# Shaping a minibinder against a BLUF domain protein

The starting design is a helical minibinder of 94 residues that lays its third helix across a BLUF domain-containing protein from Methylophilus. All structures and binding effects here are computed, not measured, and may be mistaken.

Target sequence, possibly one domain of the protein: MKFVLYTSVLNQEHYDVMAVPAIVRTARTENSIHGITGVLLFDGLNFTQYFEGQEEAVDVLWHNIQRDKRHKNIIVVLTGHQEGRLYDDWGMGYIDISDNEIDIESCISAADFSVDIFKQTISRLDVE

Starting binder: MTALQKLEATTKKKVEEAKKAGLPDNEEFLRAVLAAARELVDNERAGPGGEFNRRDVRLILMVMMAMIRSFRRANPQFKKAGTAVENAAKRALQ

Computed backbone of the complex, before any changes:
């Protein structure tokens, strides 16, 4: 499986308060069709997203994500190939980190960061 | 018109009203978020026959609460902004 883990910032220039719900709902539909699974973390401004699937499907989705004007400051944290899936049940799981004390920025900035550490760090958070 | 389309129209109307009143951009955003959150909370309380898909309502409420919290962090002068709406949304999500 190919995967991408990236961060970005919600683009507030157009005051579209429904942008984030629309992003998640569209992702759930499209990812289910294309065999993509993952999670989206949101703190009210910052996105952290992990998604995985067959390479061709991931490459198409990643291309579309980079062109999406509803967010900005896109930074790839990790990408690569991994056997199997981390998230079998989620076209796009939503995780609210706006009131959590988990410091996701410190986690992804650590020198020993990996996809497995990412999953362990968020494993006790509720997925919607 | 879906309930979500009605909600989107409501938030756009609140932004337009705030702009006509001359309110700062960050207040316009907060007012739109509060209006959306309040409408969803009221519809969830309407019970099983409500107009909204329950899963969509939960997602939207969670996102709106996150945005309110982010607004407060960015605007310390409004540290209590949206608290009543946030508390009502939390109750609706339980």
């Amino acid at each position: 499986m190919k995967f991408v883990l990236y961060t970005s910032v919600l683009n507030q220039e157009h005051y579209d308060v429904m942008a984030v719900p629309a992003i998640v709902r569209t992702a759930r539909t499209e990812n289910s069709i294309h065999g993509i699974t993952g999670v989206l973390l949101f703190d009210g401004l910052n996105f952290t997203q992990y998604f995985e699937g067959q390479e061709e499907a991931v490459d198409v989705l990643w291309h579309n994500i980079q062109r999406d004007k509803r967010h900005k400051n896109i930074i790839v944290v990790l990408t690569g190939h991994q056997e199997g899936r981390l998230y079998d049940d989620w076209g796009m799981g939503y995780i609210d980190i706006s009131d959590n004390e988990i410091d996701i920025e410190s986690c992804i900035s650590a020198a020993d960061f990996s996809v497995d550490i990412f999953k362990q760090t968020i494993s006790r958070l509720d997925v919607e | 018109m879906t309930a979500l389309q009605k909600l989107e129209a409501t938030t756009k109307k609140k932004v337009e009203e705030a702009k006509k009143a001359g309110l700062p951009d960050n207040e316009e955003f907060l007012r739109a978020v509060l209006a959306a959150a309040r409408e969803l909370v009221d519809n969830e309380r309407a019970g099983p026959g409500g107009e909204f898909n329950r899963r969509d309502v939960r997602l939207i409420l969670m996102v709106m609460m996150a945005m309110i919290r982010s607004f407060r962090r960015a605007n310390p002068q409004f540290k209590k902004a949206g608290t009543a709406v946030e508390n009502a949304a939390k109750r609706a999500l339980q």

Along helix 3, binder Leu59, Ile60, Val63, Ala66 and Met67 cover a largely nonpolar target surface that includes Val20, Pro21, Val24, Phe42 and Tyr94. Charged residues flank this patch: binder Asp56 pairs with target Arg25, Arg58 with target Glu128, and Arg69 with target Asp96 and Asp99. Binder helices 1 and 2 lean on the target's Tyr15 to Met18 stretch. This design is the current lead as we begin, and every edit is made on the binder.

## 1. Leu4 to Phe

What happens when Leu4, in helix 1, becomes Phe?

Result: Predicted binding is about the same. Leucine touches target Arg25, while the ring also reaches target Met18, Pro21 and Ala22. Binder Leu7 loses target Met18 as binder Thr11 picks it up, so the packing may be more rearranged than improved. Leu4 stays.

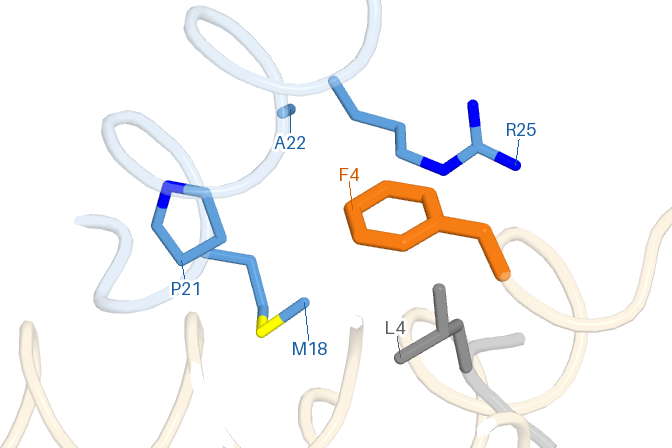
Leu4 to Phe, with the old binder laid onto the new pose, shows the old side chain in gray, the new in orange, and target Met18, Pro21, Ala22 and Arg25 in blue. Here and below, any dashes link polar atoms that lie close in one sampled model; the text goes by what most predictions agree on, which may be fewer bonds.

## 2. Leu59 to Trp

How does changing Leu59 to Trp, in helix 3, affect binding?

Result: The edit is expected to leave affinity essentially unchanged. Tryptophan keeps leucine's contacts with target Val24 and Tyr94 and adds Pro21 and Glu128. Losses elsewhere, including binder Asp25's hydrogen bond to target Tyr15, may offset that. The current lead stands.

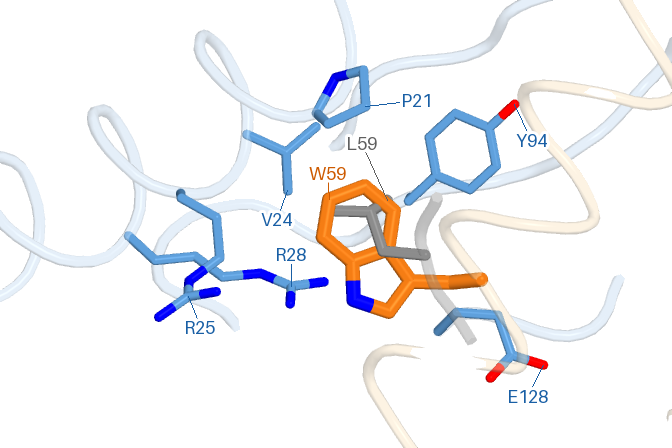
Leu59 to Trp is shown with target Pro21, Val24, Tyr94 and Glu128.

## 3. Met67 to His

Farther along helix 3, what follows from Met67 to His?

Result: This design is predicted to bind better. Methionine packs against target Val20 and Phe42. Histidine gives up Val20, keeps Phe42 and forms a hydrogen bond with the backbone of target Gly44. A ring that can both pack and hydrogen-bond plausibly suits this border between nonpolar side chains and exposed backbone. The His67 design becomes the current lead.

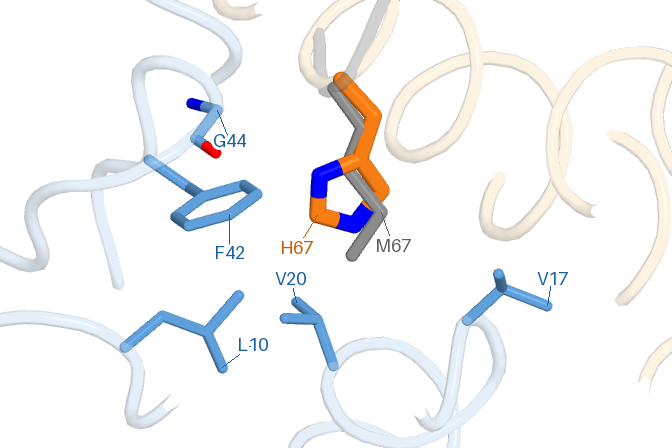
Met67 to His is shown with target Val20, Phe42 and Gly44.

## 4. Lys80 to Glu

What does reversing a charge in helix 4, Lys80 to Glu, do?

Result: Predicted affinity hardly moves. Neither side chain makes a lasting contact with the target, which probably explains the indifference. The edit is not kept.

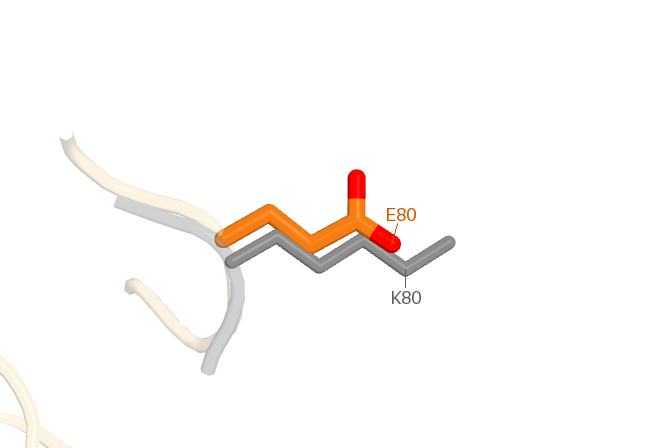
Lys80 to Glu is shown, with no target residue close enough to draw.

## 5. Arg73 to Ile

How does the binder fare with Arg73 to Ile, late in helix 3?

Result: The edit is predicted to diminish binding. Arginine hydrogen-bonds to the backbone of target Asp43 and Ser98, whereas isoleucine finds no steady partner. A branched hydrocarbon may be a poor match for these polar loops. The current lead is retained.

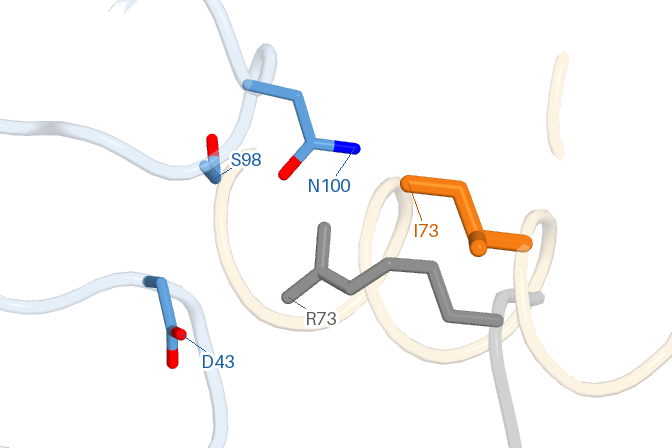
Arg73 to Ile is shown with target Asp43, Ser98 and Asn100.

## 6. His67 to Asp

What if His67 becomes Asp?

Result: A large drop in affinity is expected. Histidine rests on target Phe42 and bonds to the Gly44 backbone, but with aspartate no reliable binding arrangement emerges. Burying a negative charge beside a nonpolar ring is a likely difficulty. His67 stays.

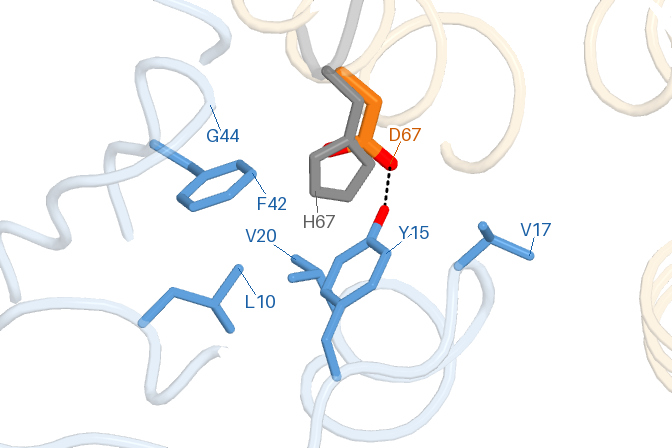
His67 to Asp is shown with target Val17, Val20, Phe42 and Gly44.

## 7. Ala66 to Val

What comes of Ala66 to Val, a slightly larger side chain in helix 3?

Result: The design is predicted to bind far worse. Alanine touches target Phe42, and valine also meets Asp43, Asp96 and Ser98. Meanwhile binder Arg69 stops packing on target Ser98, and binder Ser70 leaves target Gly44. The added contacts probably reflect crowding, with nonpolar bulk pushed against polar groups. Ala66 is kept.

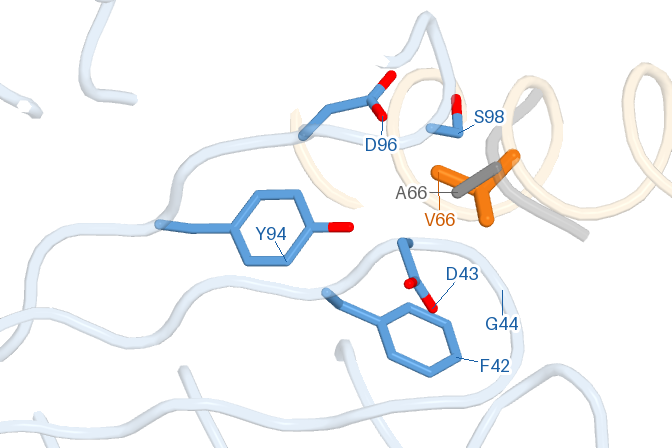
Ala66 to Val is shown with target Phe42, Asp43, Asp96 and Ser98.

## 8. Ser70 to Tyr

One helical turn on, what is the effect of Ser70 to Tyr?

Result: This edit is expected to reduce affinity. Serine sits against target Gly44, while tyrosine spreads over Asp43, Gly44 and Leu45. Binder Arg73 loses its hydrogen bond to the target Asp43 backbone, suggesting that the rigid ring disturbs the fit at this loop. The current lead holds.

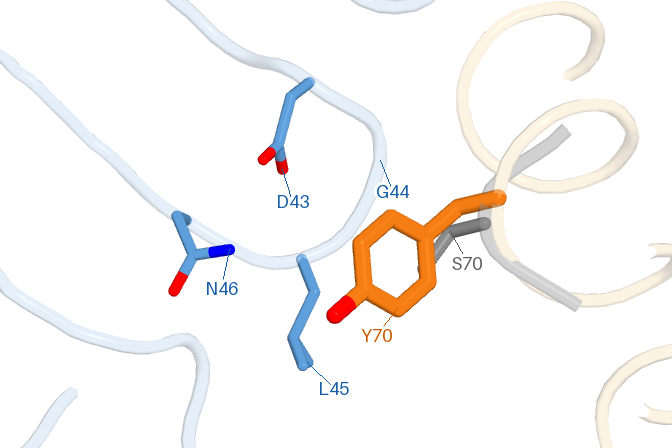
Ser70 to Tyr is shown with target Asp43, Gly44 and Leu45.

## 9. Leu59 to Tyr

Back at position 59, how does Leu59 to Tyr compare?

Result: Binding is predicted to diminish sharply. In the current lead, leucine nestles among target Pro21, Val24, Arg25 and Tyr94; with tyrosine, the binder cannot be placed with confidence. Size alone is an unlikely cause, since tryptophan is tolerated in design 2. The hydroxyl or the ring's geometry may be responsible. Leu59 remains.

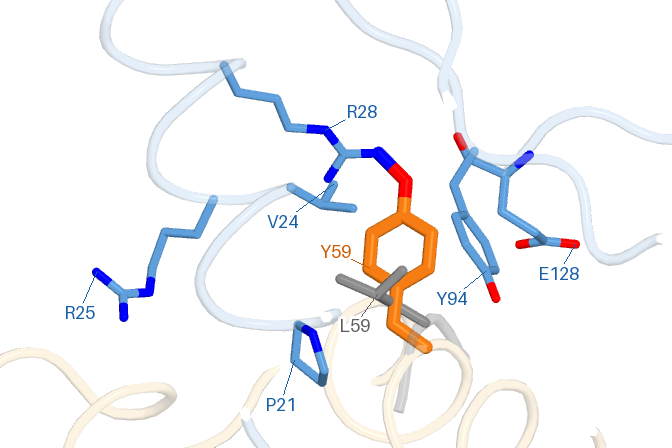
Leu59 to Tyr is shown with target Pro21, Val24, Arg25 and Tyr94.

## 10. His67 to Ile

What happens with a nonpolar replacement, His67 to Ile?

Result: This design is predicted to bind much worse. Isoleucine still touches target Phe42 and Gly44, but its side chain cannot make histidine's hydrogen bond. That loss and its branched shape may both matter, as hydrophobicity alone seems insufficient here. The edit is dropped.

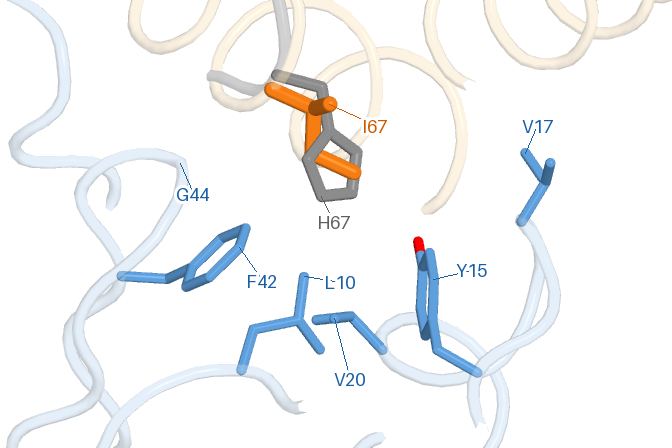
His67 to Ile is shown with target Phe42 and Gly44.

## 11. Ser70 to Gln

And what of Ser70 to Gln?

Result: No real change in affinity is expected. Glutamine keeps serine's contact with target Gly44 and adds Leu45, with nothing lost elsewhere. A flexible polar chain seems easier to accommodate than tyrosine's ring. Ser70 stays.

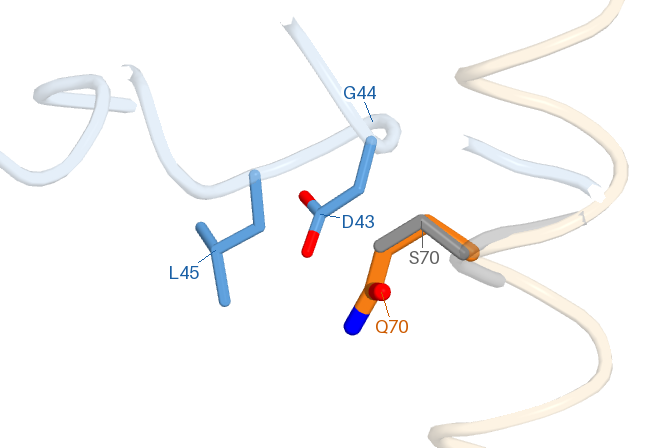
Ser70 to Gln is shown with target Asp43, Gly44 and Leu45.

## 12. Arg73 to Gln

What does Arg73 to Gln do to binding?

Result: The edit is predicted to boost binding greatly. Arginine's hydrogen bonds to the target Asp43 and Ser98 backbone disappear, and glutamine only grazes target Asn100. Helix 2 also settles differently: binder Glu28 and Ala32 gain target Tyr15, and binder Ala36 gains target Val17. In exchange, binder Leu7 and Glu8 leave target Met18, and binder Phe29 leaves target Val17.

The local contacts do not explain the gain. Isoleucine sheds the same hydrogen bonds and fares worse, so perhaps a neutral polar residue lets the binder reseat while still suiting these loops. This design, with His67 and Gln73, becomes the current lead.

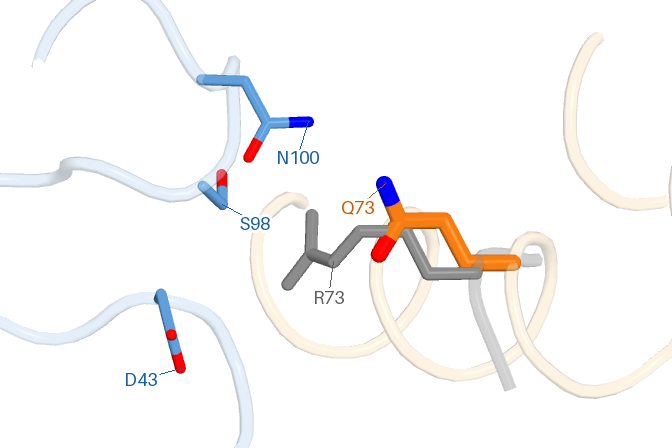
Arg73 to Gln is shown with target Asp43, Ser98 and Asn100.

## 13. Arg69 to Tyr

How does Arg69 to Tyr, in helix 3, play out?

Result: Expect a steep reduction in predicted affinity. Arginine forms a salt bridge with target Asp96 and a hydrogen bond with Ser98, whereas tyrosine merely rests against Ser98. The new helix 2 contacts vanish too. This acidic edge probably needs a positive partner, and Arg69 is retained.

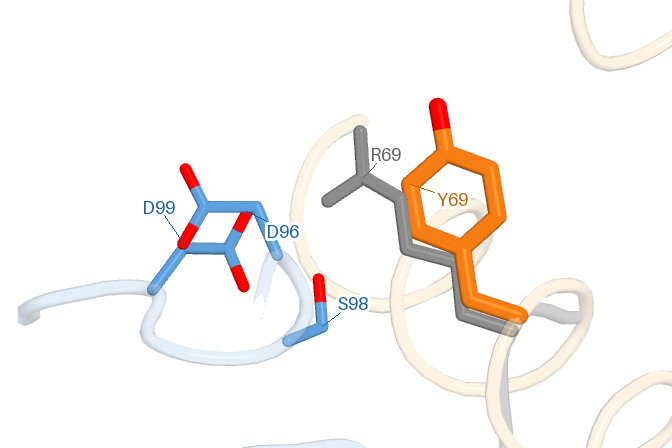
Arg69 to Tyr is shown with target Asp96, Ser98 and Asp99.

## 14. Phe52 to Asp

In the loop before helix 3, what follows from Phe52 to Asp?

Result: The design is predicted to bind far worse. The ring lies against target Met18 and Arg25, while aspartate holds on to neither, despite its charge being opposite to arginine's. Helix 2 again loses contacts with target Tyr15 and Val17. This spot appears to reward a broad packing surface, so Phe52 stays.

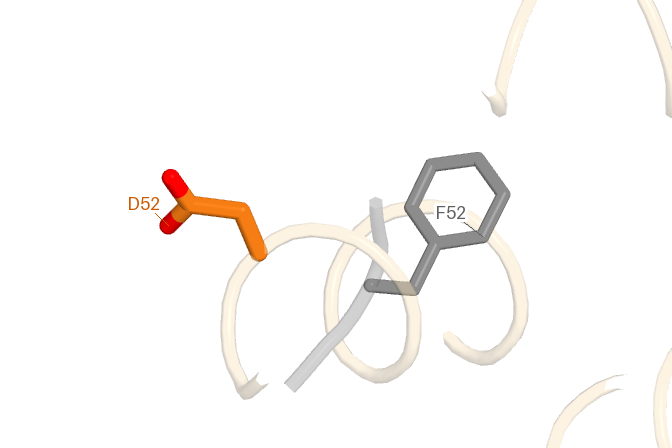
Phe52 to Asp is shown with the old binder laid onto the new pose and no target residue close enough to draw.

## 15. Leu59 to Ala

What if the side chain is shortened, Leu59 to Ala?

Result: This is expected to reduce affinity greatly. Leucine fills the space among target Pro21, Val24 and Tyr94, and the alanine design yields no trustworthy complex. A lone methyl group probably leaves a gap in the nonpolar core. The current lead is unchanged.

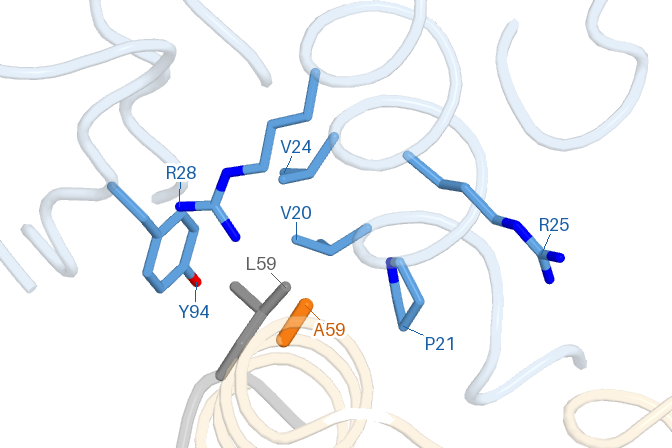
Leu59 to Ala is shown with target Pro21, Val24 and Tyr94.

## 16. His67 to Asp

With Gln73 now present, how does His67 to Asp fare?

Result: Once more, the edit is predicted to diminish binding severely. In the current lead, histidine packs on target Val17 and Phe42, without a steady bond to Gly44, and aspartate again leaves the binder's placement uncertain. The repeat suggests that this site resists negative charge in either setting. His67 is kept.

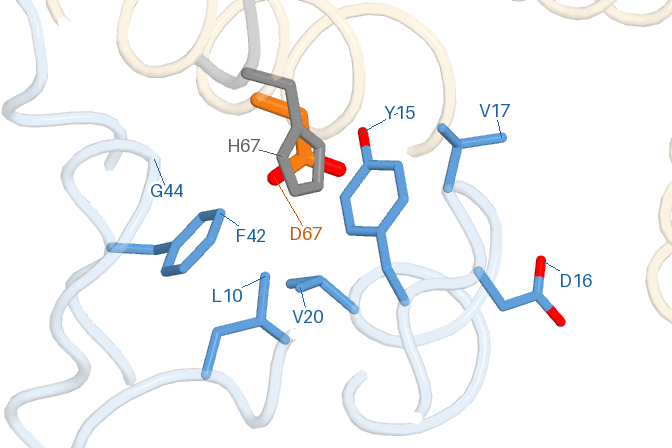
His67 to Asp is shown with target Val17, Val20, Phe42 and Gly44.

## 17. Ala32 to Val

In helix 2, what is the effect of Ala32 to Val?

Result: Much worse binding is predicted. Alanine lies against target Tyr15, but valine makes no lasting target contact, and binder Glu28 loses Tyr15 as well. The branched side chain may prevent helix 2 from approaching closely. Ala32 remains.

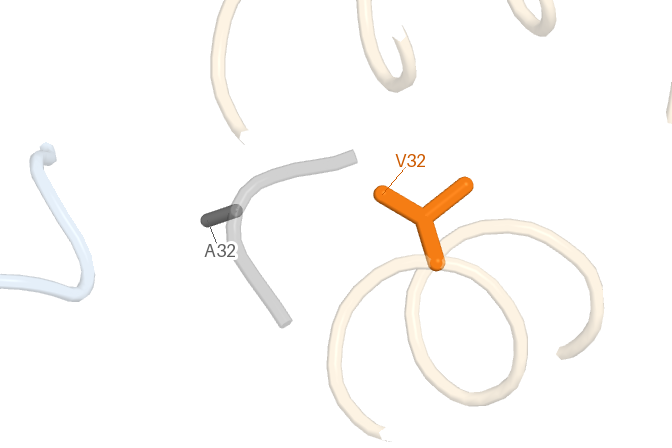
Ala32 to Val is shown with the old binder laid onto the new pose and no target residue close enough to draw.

## 18. Arg69 to Ile

How does the binder respond to Arg69 to Ile?

Result: The edit is expected to reduce affinity substantially. Like tyrosine, isoleucine touches target Ser98 but forfeits arginine's hydrogen bond there and its salt bridge to target Asp96. Two differently shaped neutral replacements now point to the value of those polar links. The current lead stands.

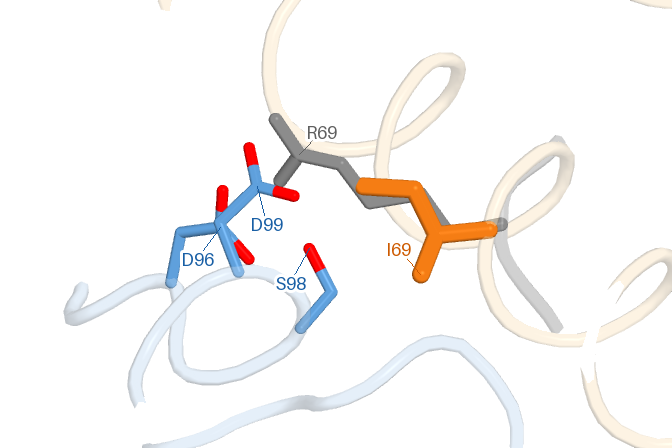
Arg69 to Ile is shown with target Asp96, Ser98 and Asp99.

## What this target wants

The best overall is design 12, which carries Met67 to His and Arg73 to Gln. It is predicted to bind far better than the start, with a confidently modelled interface.

Final binder: MTALQKLEATTKKKVEEAKKAGLPDNEEFLRAVLAAARELVDNERAGPGGEFNRRDVRLILMVMMAHIRSFRQANPQFKKAGTAVENAAKRALQ

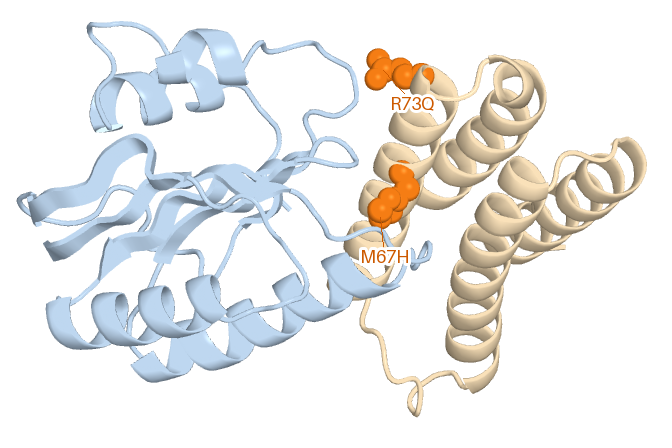
The final complex is shown with the target in pale blue, the binder in pale orange and the changed side chains, His67 and Gln73, as orange spheres.

The predictions favor a nonpolar core on binder helix 3, with Leu59 against target Pro21, Val24 and Tyr94. Tryptophan is tolerated there, but alanine and tyrosine are not. Binder Ile60, Met62, Val63 and Met64 complete the core, though they are untested. Beside target Phe42, histidine is preferred at binder position 67 over methionine, and strongly over isoleucine or aspartate. Binder Phe52 supplies a ring against target Met18 and Arg25 that aspartate cannot replace.

Around the rim, the predictions favor binder Arg69 facing target Asp96, serine or glutamine at position 70, and glutamine at 73. Salt bridges from binder Glu51 and Asp56 to target Arg25, and from binder Arg58 to target Glu128, are also present but untested.

Where the surfaces come close, the predictions favor staying small, with binder Ala32 against target Tyr15 and Ala66 against target Phe42. They argue against valine at either site, tyrosine at 70, and isoleucine at 69 or 73. On this target, touching more residues does not by itself improve predicted binding.